Substitutions in a minibinder designed against a Bacteroidota HIT family protein

A loop proline is the most distinctive residue of this site on a HIT family protein from Bacteroidota, and a 73-residue minibinder sets several side chains against it. A nearby target helix presents leucine, glutamate, lysine and arginine. All structures and outcomes here come from computer prediction, and none has been measured.

Target sequence: MASIFSRIIAGEIPCYRVAETERAIAFLDIRPLTEGHTLVVPKAEVDSIFDLDSQDYQAVFDLVRAVAEAQKAVVPCTRIGLTVLGFEVPHAHVHVVPLRSEADLNFANPKLQLDSLELEGIAKRLRAAILVESL

Starting binder sequence: DNEEEFIRQAKAAIKKLKKFYKKKFPDGEQHVYFDLDNLKAWFVVYHGDSIYIYKFTFDEKTKKLRAKFRELN

Predicted starting complex, target first:
Amino acid sequence: MASIFSRIIAGEIPCYRVAETERAIAFLDIRPLTEGHTLVVPKAEVDSIFDLDSQDYQAVFDLVRAVAEAQKAVVPCTRIGLTVLGFEVPHAHVHVVPLRSEADLNFANPKLQLDSLELEGIAKRLRAAILVESL
Amino acid sequence: DNEEEFIRQAKAAIKKLKKFYKKKFPDGEQHVYFDLDNLKAWFVVYHGDSIYIYKFTFDEKTKKLRAKFRELN
Repeated sequence: MASIFSRIIAGEIPCYRVAETERAIAFLDIRPLTEGHTLVVPKAEVDSIFDLDSQDYQAVFDLVRAVAEAQKAVVPCTRIGLTVLGFEVPHAHVHVVPLRSEADLNFANPKLQLDSLELEGIAKRLRAAILVESL
Repeated sequence: DNEEEFIRQAKAAIKKLKKFYKKKFPDGEQHVYFDLDNLKAWFVVYHGDSIYIYKFTFDEKTKKLRAKFRELN
């Protein structure tokens, strides 16, 4: 069975795309902890991030850095937090989360209620910031 | 402009689908997506093992919304 992330990558299910490279994709979490909370996902369907081959592993973290730089430019935050969990979806992914405090990175927190146009607006600003930074 | 008319028509269609699926699948999880650069939108319902997807596009010549439906399991 293809994971939900593989279905997003295949274009079967939509997402709020932030960036896409040859080996990885970034899109907004639709149940975000903070504004701009983004998932970075390898296109290879591998359960554990630590089982990725070197090229996919490097591609994921290169994209993580690009996303984090865009988030700092676009959303109010003090720093960017990273976490890898993987309990909900058996497809490696890195949470890239804009933080104003340590308490913001707590999955027990209530998730932000953003509507679809708000999410699209955030994604557009992040996409624009990634393109500028990559040049 | 085309973006404003697209949003208006897509929101109207999605509003009808939300009401229909709230009645049909009261415990279903509903999501709405927009890609305004490409004049695309989606309404997605998760219920059981099934995913119901409505994709909306816009015919700029006729100023009409088009919809396609698929079900994934």

Substitutions are always in the binder, and the contact partners named for them are in the target. Each mutant is compared with the parent sequence, the best design so far, which is kept unless a replacement is stated.

The first mutant combines E29Y, at a first-strand salt bridge to target R31, with L36Y, at a loop residue touching target L117 and E120. Predicted binding is weaker. Y29 lies against I30 and R31 and hydrogen-bonds to the I30 backbone, while Y36 keeps only L117. Losing the charge pair or the hold on E120 could be responsible.

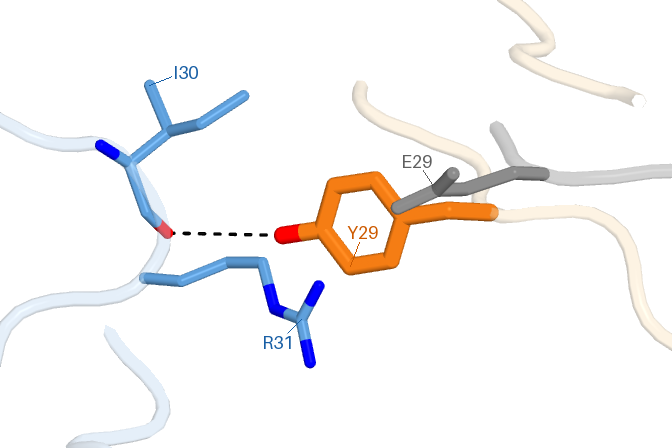
E29Y beside target I30 and R31, with the old side chain gray, the new one orange and target residues blue. Each close-up shows one of several predicted models, with close polar atoms joined by dashes; the text counts only contacts that most of the models share.

D37N neutralizes the loop aspartate paired with target K124 and R127, and R70K alters a fourth-strand residue that grazes E12. Predicted affinity decreases. K70 hydrogen-bonds to the E12 backbone, but N37 only brushes E120 and K124, suggesting that an amide serves this basic patch less well than a carboxylate.

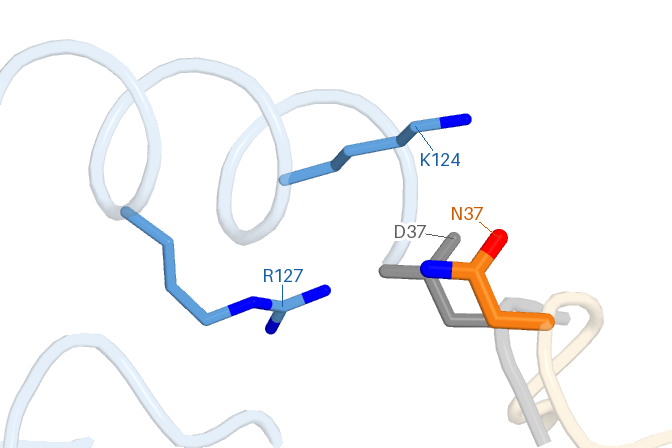
D37N with target K124 and R127.

D37E and R70H revisit the same salt-bridging aspartate and peripheral arginine. The mutant ranks about the same. E37 pairs with R127 and rests against K124, while H70 has no lasting contact. Charge appears to matter more than length at position 37.

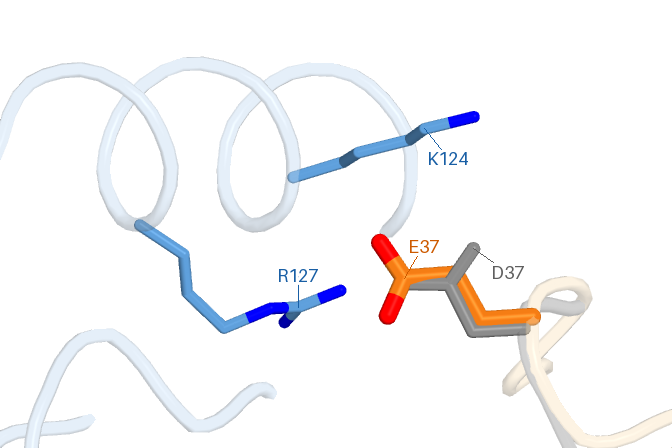
D37E with target K124 and R127.

F34E replaces the first-strand ring lying against target S116, L117 and E120, and D37S removes the charge facing K124 and R127. The pair is predicted to weaken binding. Neither new residue holds a contact, and binder L36 loses its backbone hydrogen bond to E120. The binder plausibly suffers from loosening its grip on this helix.

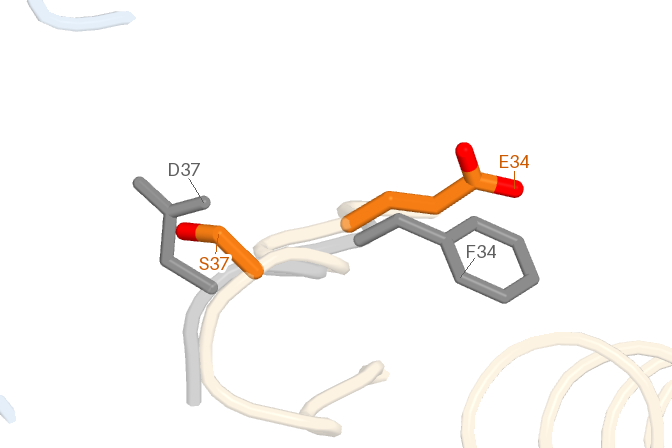
F34E and D37S, with the old binder laid onto the new pose and no target residue close enough to draw.

Y33Q changes the first-strand tyrosine covering target P14, C15 and Y16, alongside L36Y at the contact with L117 and E120. This mutant ranks worse. Q33 still reaches P14 and Y16 and hydrogen-bonds to the C15 backbone, but binder V32 loses its backbone bond to Y16. Y36 again gives up E120, so either substitution could be costly.

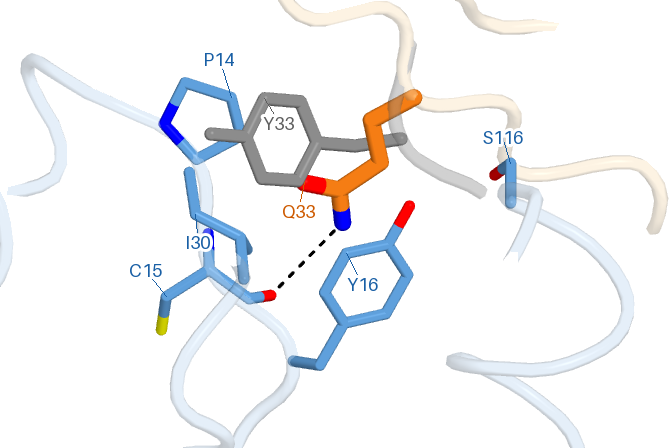
Y33Q with target P14, C15, Y16, I30 and S116.

L36A trims the leucine against target L117 and E120, and N73R replaces the terminal residue, which has a backbone hydrogen bond to target R7. Predicted affinity falls. The backbone bonds at these positions survive, but A36 loses the leucine's packing. That loss, or a positive charge placed near R7, may explain the result.

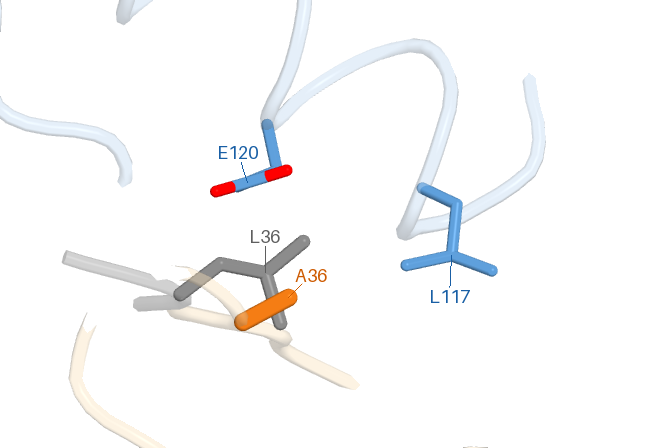
L36A with target L117 and E120.

F34Y and L36V alter neighbors that share target L117 and E120, with F34 also touching S116. Predicted binding is essentially unchanged. Y34 retains S116 and L117, V36 makes only glancing contacts, and binder D37 loses R127. Some loosening seems tolerable here with an aromatic ring still at position 34.

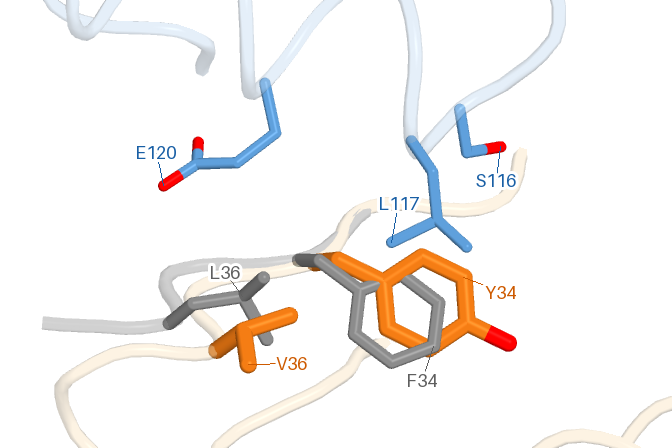
F34Y and L36V with target S116, L117 and E120.

I51P changes a third-strand residue that skims target R7 and I13, and L72K a fourth-strand residue resting on E12. Predicted binding is much weaker, and the binder cannot be placed reliably. Contacts therefore offer no explanation, although proline lacks the backbone NH used in strand pairing and may disturb the sheet.

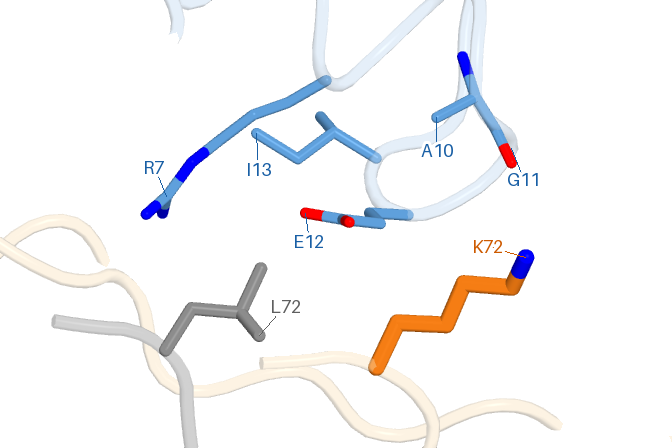
L72K laid onto the earlier design's pose, with target R7, A10, G11, E12 and I13.

H31E replaces a first-strand contact with target I30, and Y33I the ring over P14, C15 and Y16. The mutant ranks worse. E31 keeps I30, whereas I33 keeps P14 and Y16 but misses C15. A branched side chain may cover this loop less fully, though the added charge could also contribute.

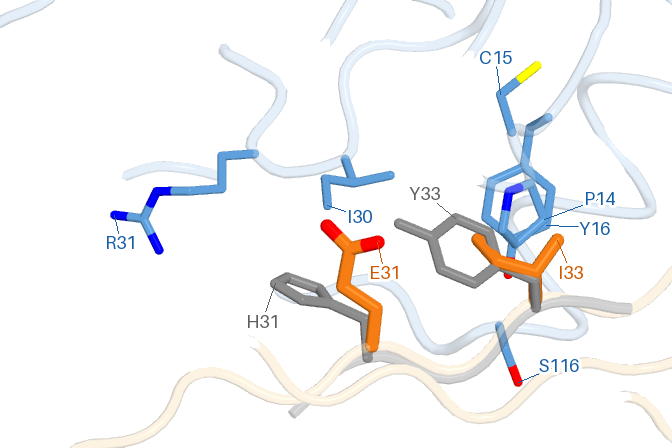
Y33I and H31E with target P14, C15, Y16, I30, R31 and S116.

F34W enlarges the ring against target S116, L117 and E120, and D35P removes an aspartate close to the like-charged E120. Predicted affinity drops sharply, leaving no dependable model of the complex. Crowding by tryptophan and distortion of the first strand by proline are both possible causes.

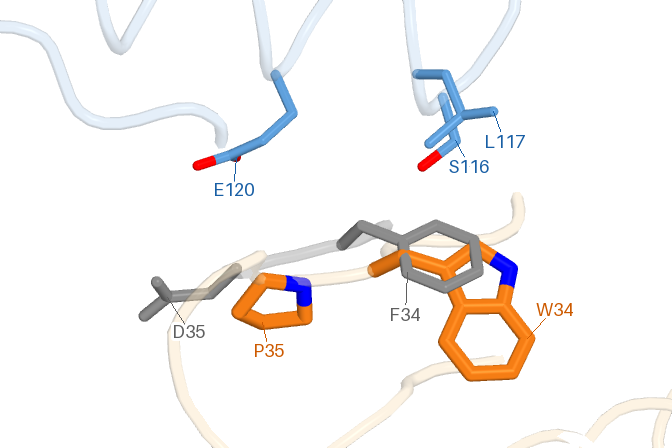
F34W and D35P with target S116, L117 and E120.

V44E puts a charge on the second-strand valine touching target P14, and I51V shortens the residue near R7 and I13. The mutant ranks far worse, and its placement is uncertain. A carboxylate against the nonpolar proline ring is the likelier problem, although the substitutions are not tested separately.

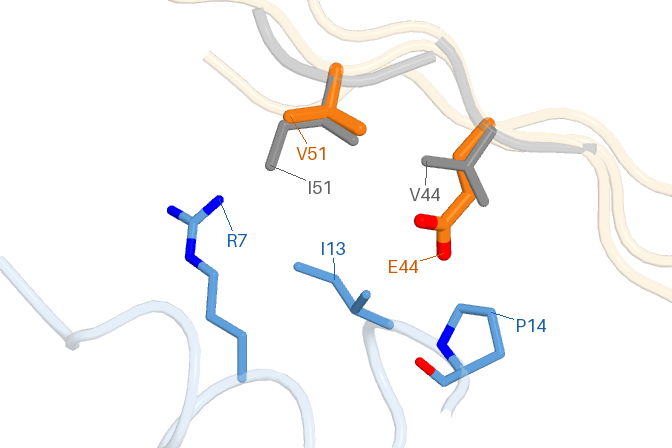
V44E and I51V laid onto the earlier design's pose, with target R7, I13 and P14.

V32T changes a first-strand residue that touches target S116 and makes a backbone hydrogen bond to Y16, while F69L changes a fourth-strand residue with no regular target contact. The pair is predicted to strengthen binding and becomes the parent sequence. T32 keeps valine's contacts, L69 stays clear of the target, and binder I53 now meets I13. Threonine preserves a branched shape suited to strands, but the source of the gain is unclear.

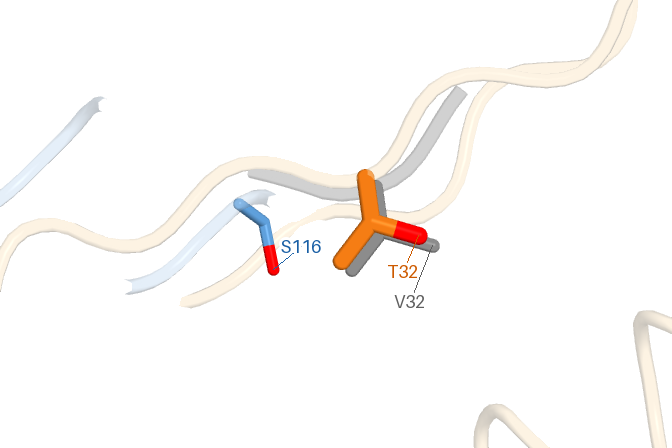
V32T with target S116.

L36V shortens the leucine against target L117 and E120, and I53T makes the third-strand contact with I13 more polar. Predicted binding weakens. V36 only grazes L117 and T53 only E12, while binder F34 loses S116 and E120 and binder D37 loses R127. Since L36V is tolerated alongside F34Y, the threonine or the combination may be the cause.

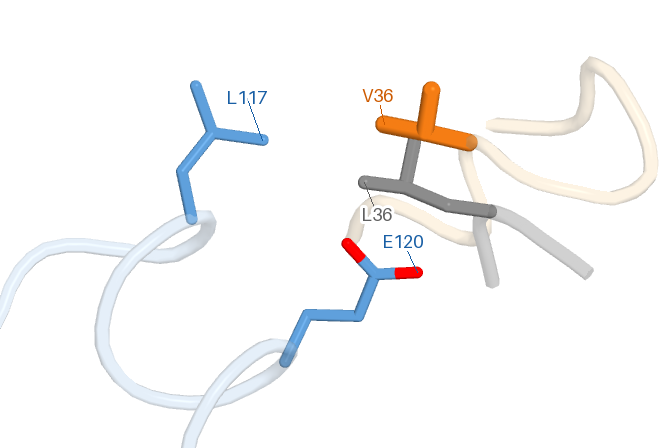
L36V with target L117 and E120.

Q9M and K11Q lie in the binder's first helix, where Q9 has no persistent target contact and K11 brushes target L117. Predicted affinity increases, and this mutant becomes the parent sequence, retaining V32T and F69L. Neither position gains a contact, but binder I7 takes over from binder L36 against L117. A shift in helix packing is possible, though the contacts do not establish it.

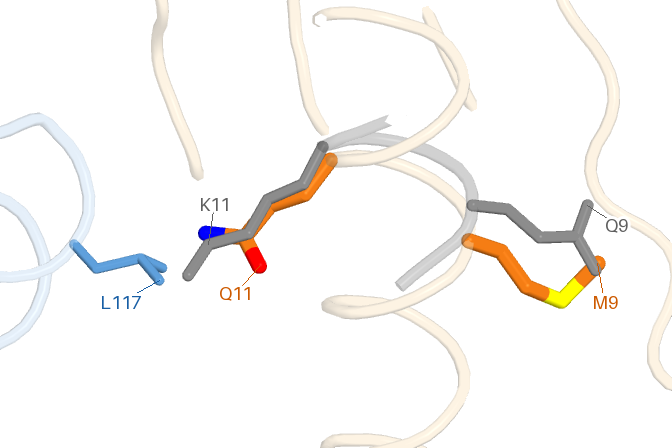
K11Q and Q9M with target L117.

T32Y enlarges the residue engaging target Y16 and S116, and Y33V shrinks the one covering P14, C15 and Y16. Predicted binding is far weaker. Y32 keeps its contacts and adds a backbone hydrogen bond to S116, but V33 misses C15, as I33 does. Reduced coverage of the loop is again a plausible cost, perhaps compounded by bulk at position 32.

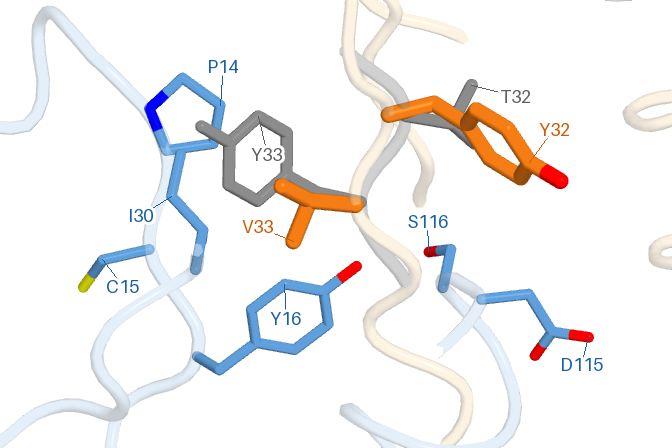
Y33V and T32Y with target P14, C15, Y16, I30, D115 and S116.

D35A removes the negative charge near target E120, and I53V shortens the contact with I13. Predicted affinity stays about level. A35 skims E120, and V53 skims E12 and P14. Any relief of repulsion may be offset because binder D37 now lies near E120 and the I13 contact is gone.

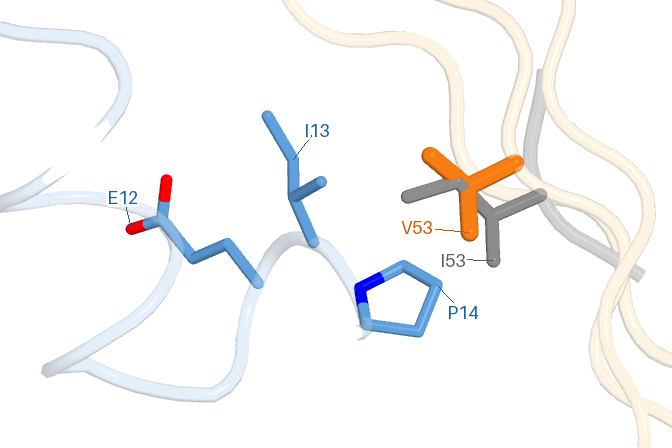
I53V with target E12, I13 and P14.

Y33F removes the hydroxyl from the ring over target P14, C15 and Y16, and F34K replaces the ring against S116, L117 and E120. The mutant ranks much worse. F33 keeps its partners and adds I30, whereas K34 merely grazes S116, binder I7 loses L117 and binder L36 loses E120. This pattern points toward the lysine, consistent with the lost contacts of F34E.

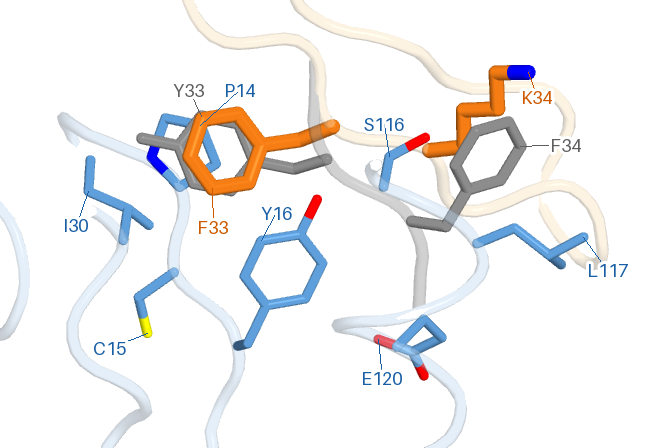
Y33F and F34K with target P14, C15, Y16, I30, S116, L117 and E120.

Y33W enlarges the ring over target P14, C15 and Y16, and D35W replaces the aspartate near E120. Together they are predicted to weaken binding greatly, and no trustworthy arrangement emerges. The tryptophans may be too bulky for this strand, but there are no reliable contacts to confirm it.

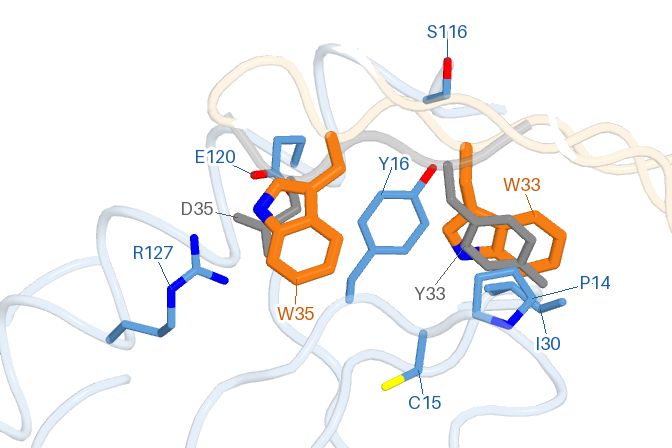
Y33W and D35W with target P14, C15, Y16, I30, S116, E120 and R127.

I7Y and I53K replace the isoleucines touching target L117 and I13, respectively. Predicted affinity decreases steeply, and the binder's position is unresolved. A larger ring at one nonpolar contact or a charge at the other could be disruptive.

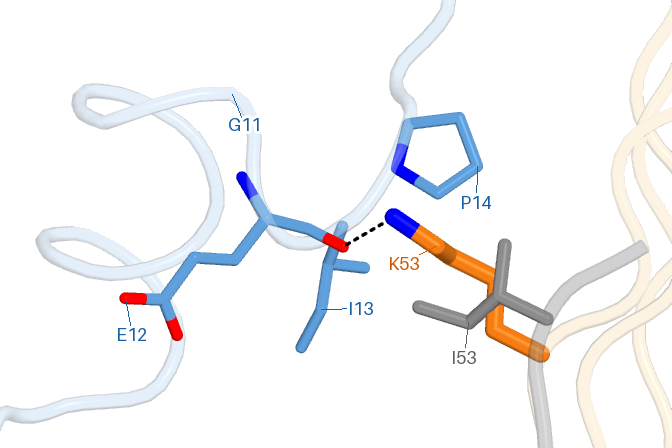
I53K with target G11, E12, I13 and P14.

The best design carries Q9M, K11Q, V32T and F69L. It ranks far better than the starting binder, and its interface is predicted with confidence.

Final binder sequence: DNEEEFIRMAQAAIKKLKKFYKKKFPDGEQHTYFDLDNLKAWFVVYHGDSIYIYKFTFDEKTKKLRAKLRELN

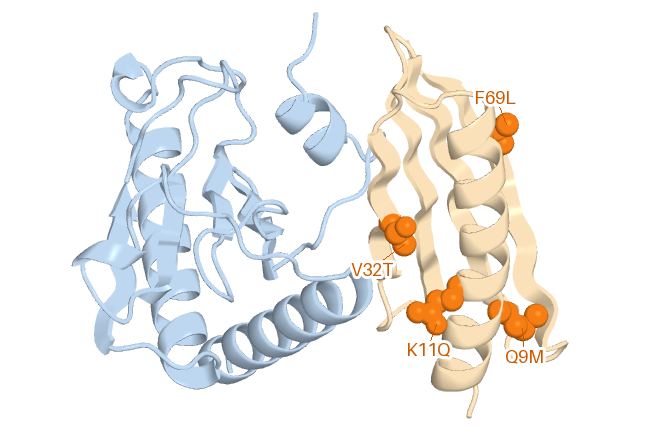
The final complex, with the target pale blue, the binder pale orange and side chains that differ from the start as orange spheres.

The predictions favor a binder whose first strand spans the target's proline loop and the nearby helix. Over target P14, C15 and Y16, they favor a tyrosine-sized ring at binder position 33, supported by nonpolar W42 and V44 against P14. Against target S116 and L117, they favor phenylalanine or tyrosine at 34, with binder I7 also covering L117 and leucine at 36 meeting E120. Position 32 suits a compact residue such as threonine with its backbone bonded to target Y16, and position 53 suits isoleucine or valine near target I13.

At the edges, the predictions favor aspartate or glutamate at binder position 37, facing target K124 and R127. The final model also pairs binder E29 with target R31 and binder E3 with target K124. Features to avoid, each inferred from paired substitutions, are charge at binder positions 34, 44 and 53, smaller side chains at 33, tyrosine or alanine at 36, added tryptophans at 33 to 35, and proline within the strands.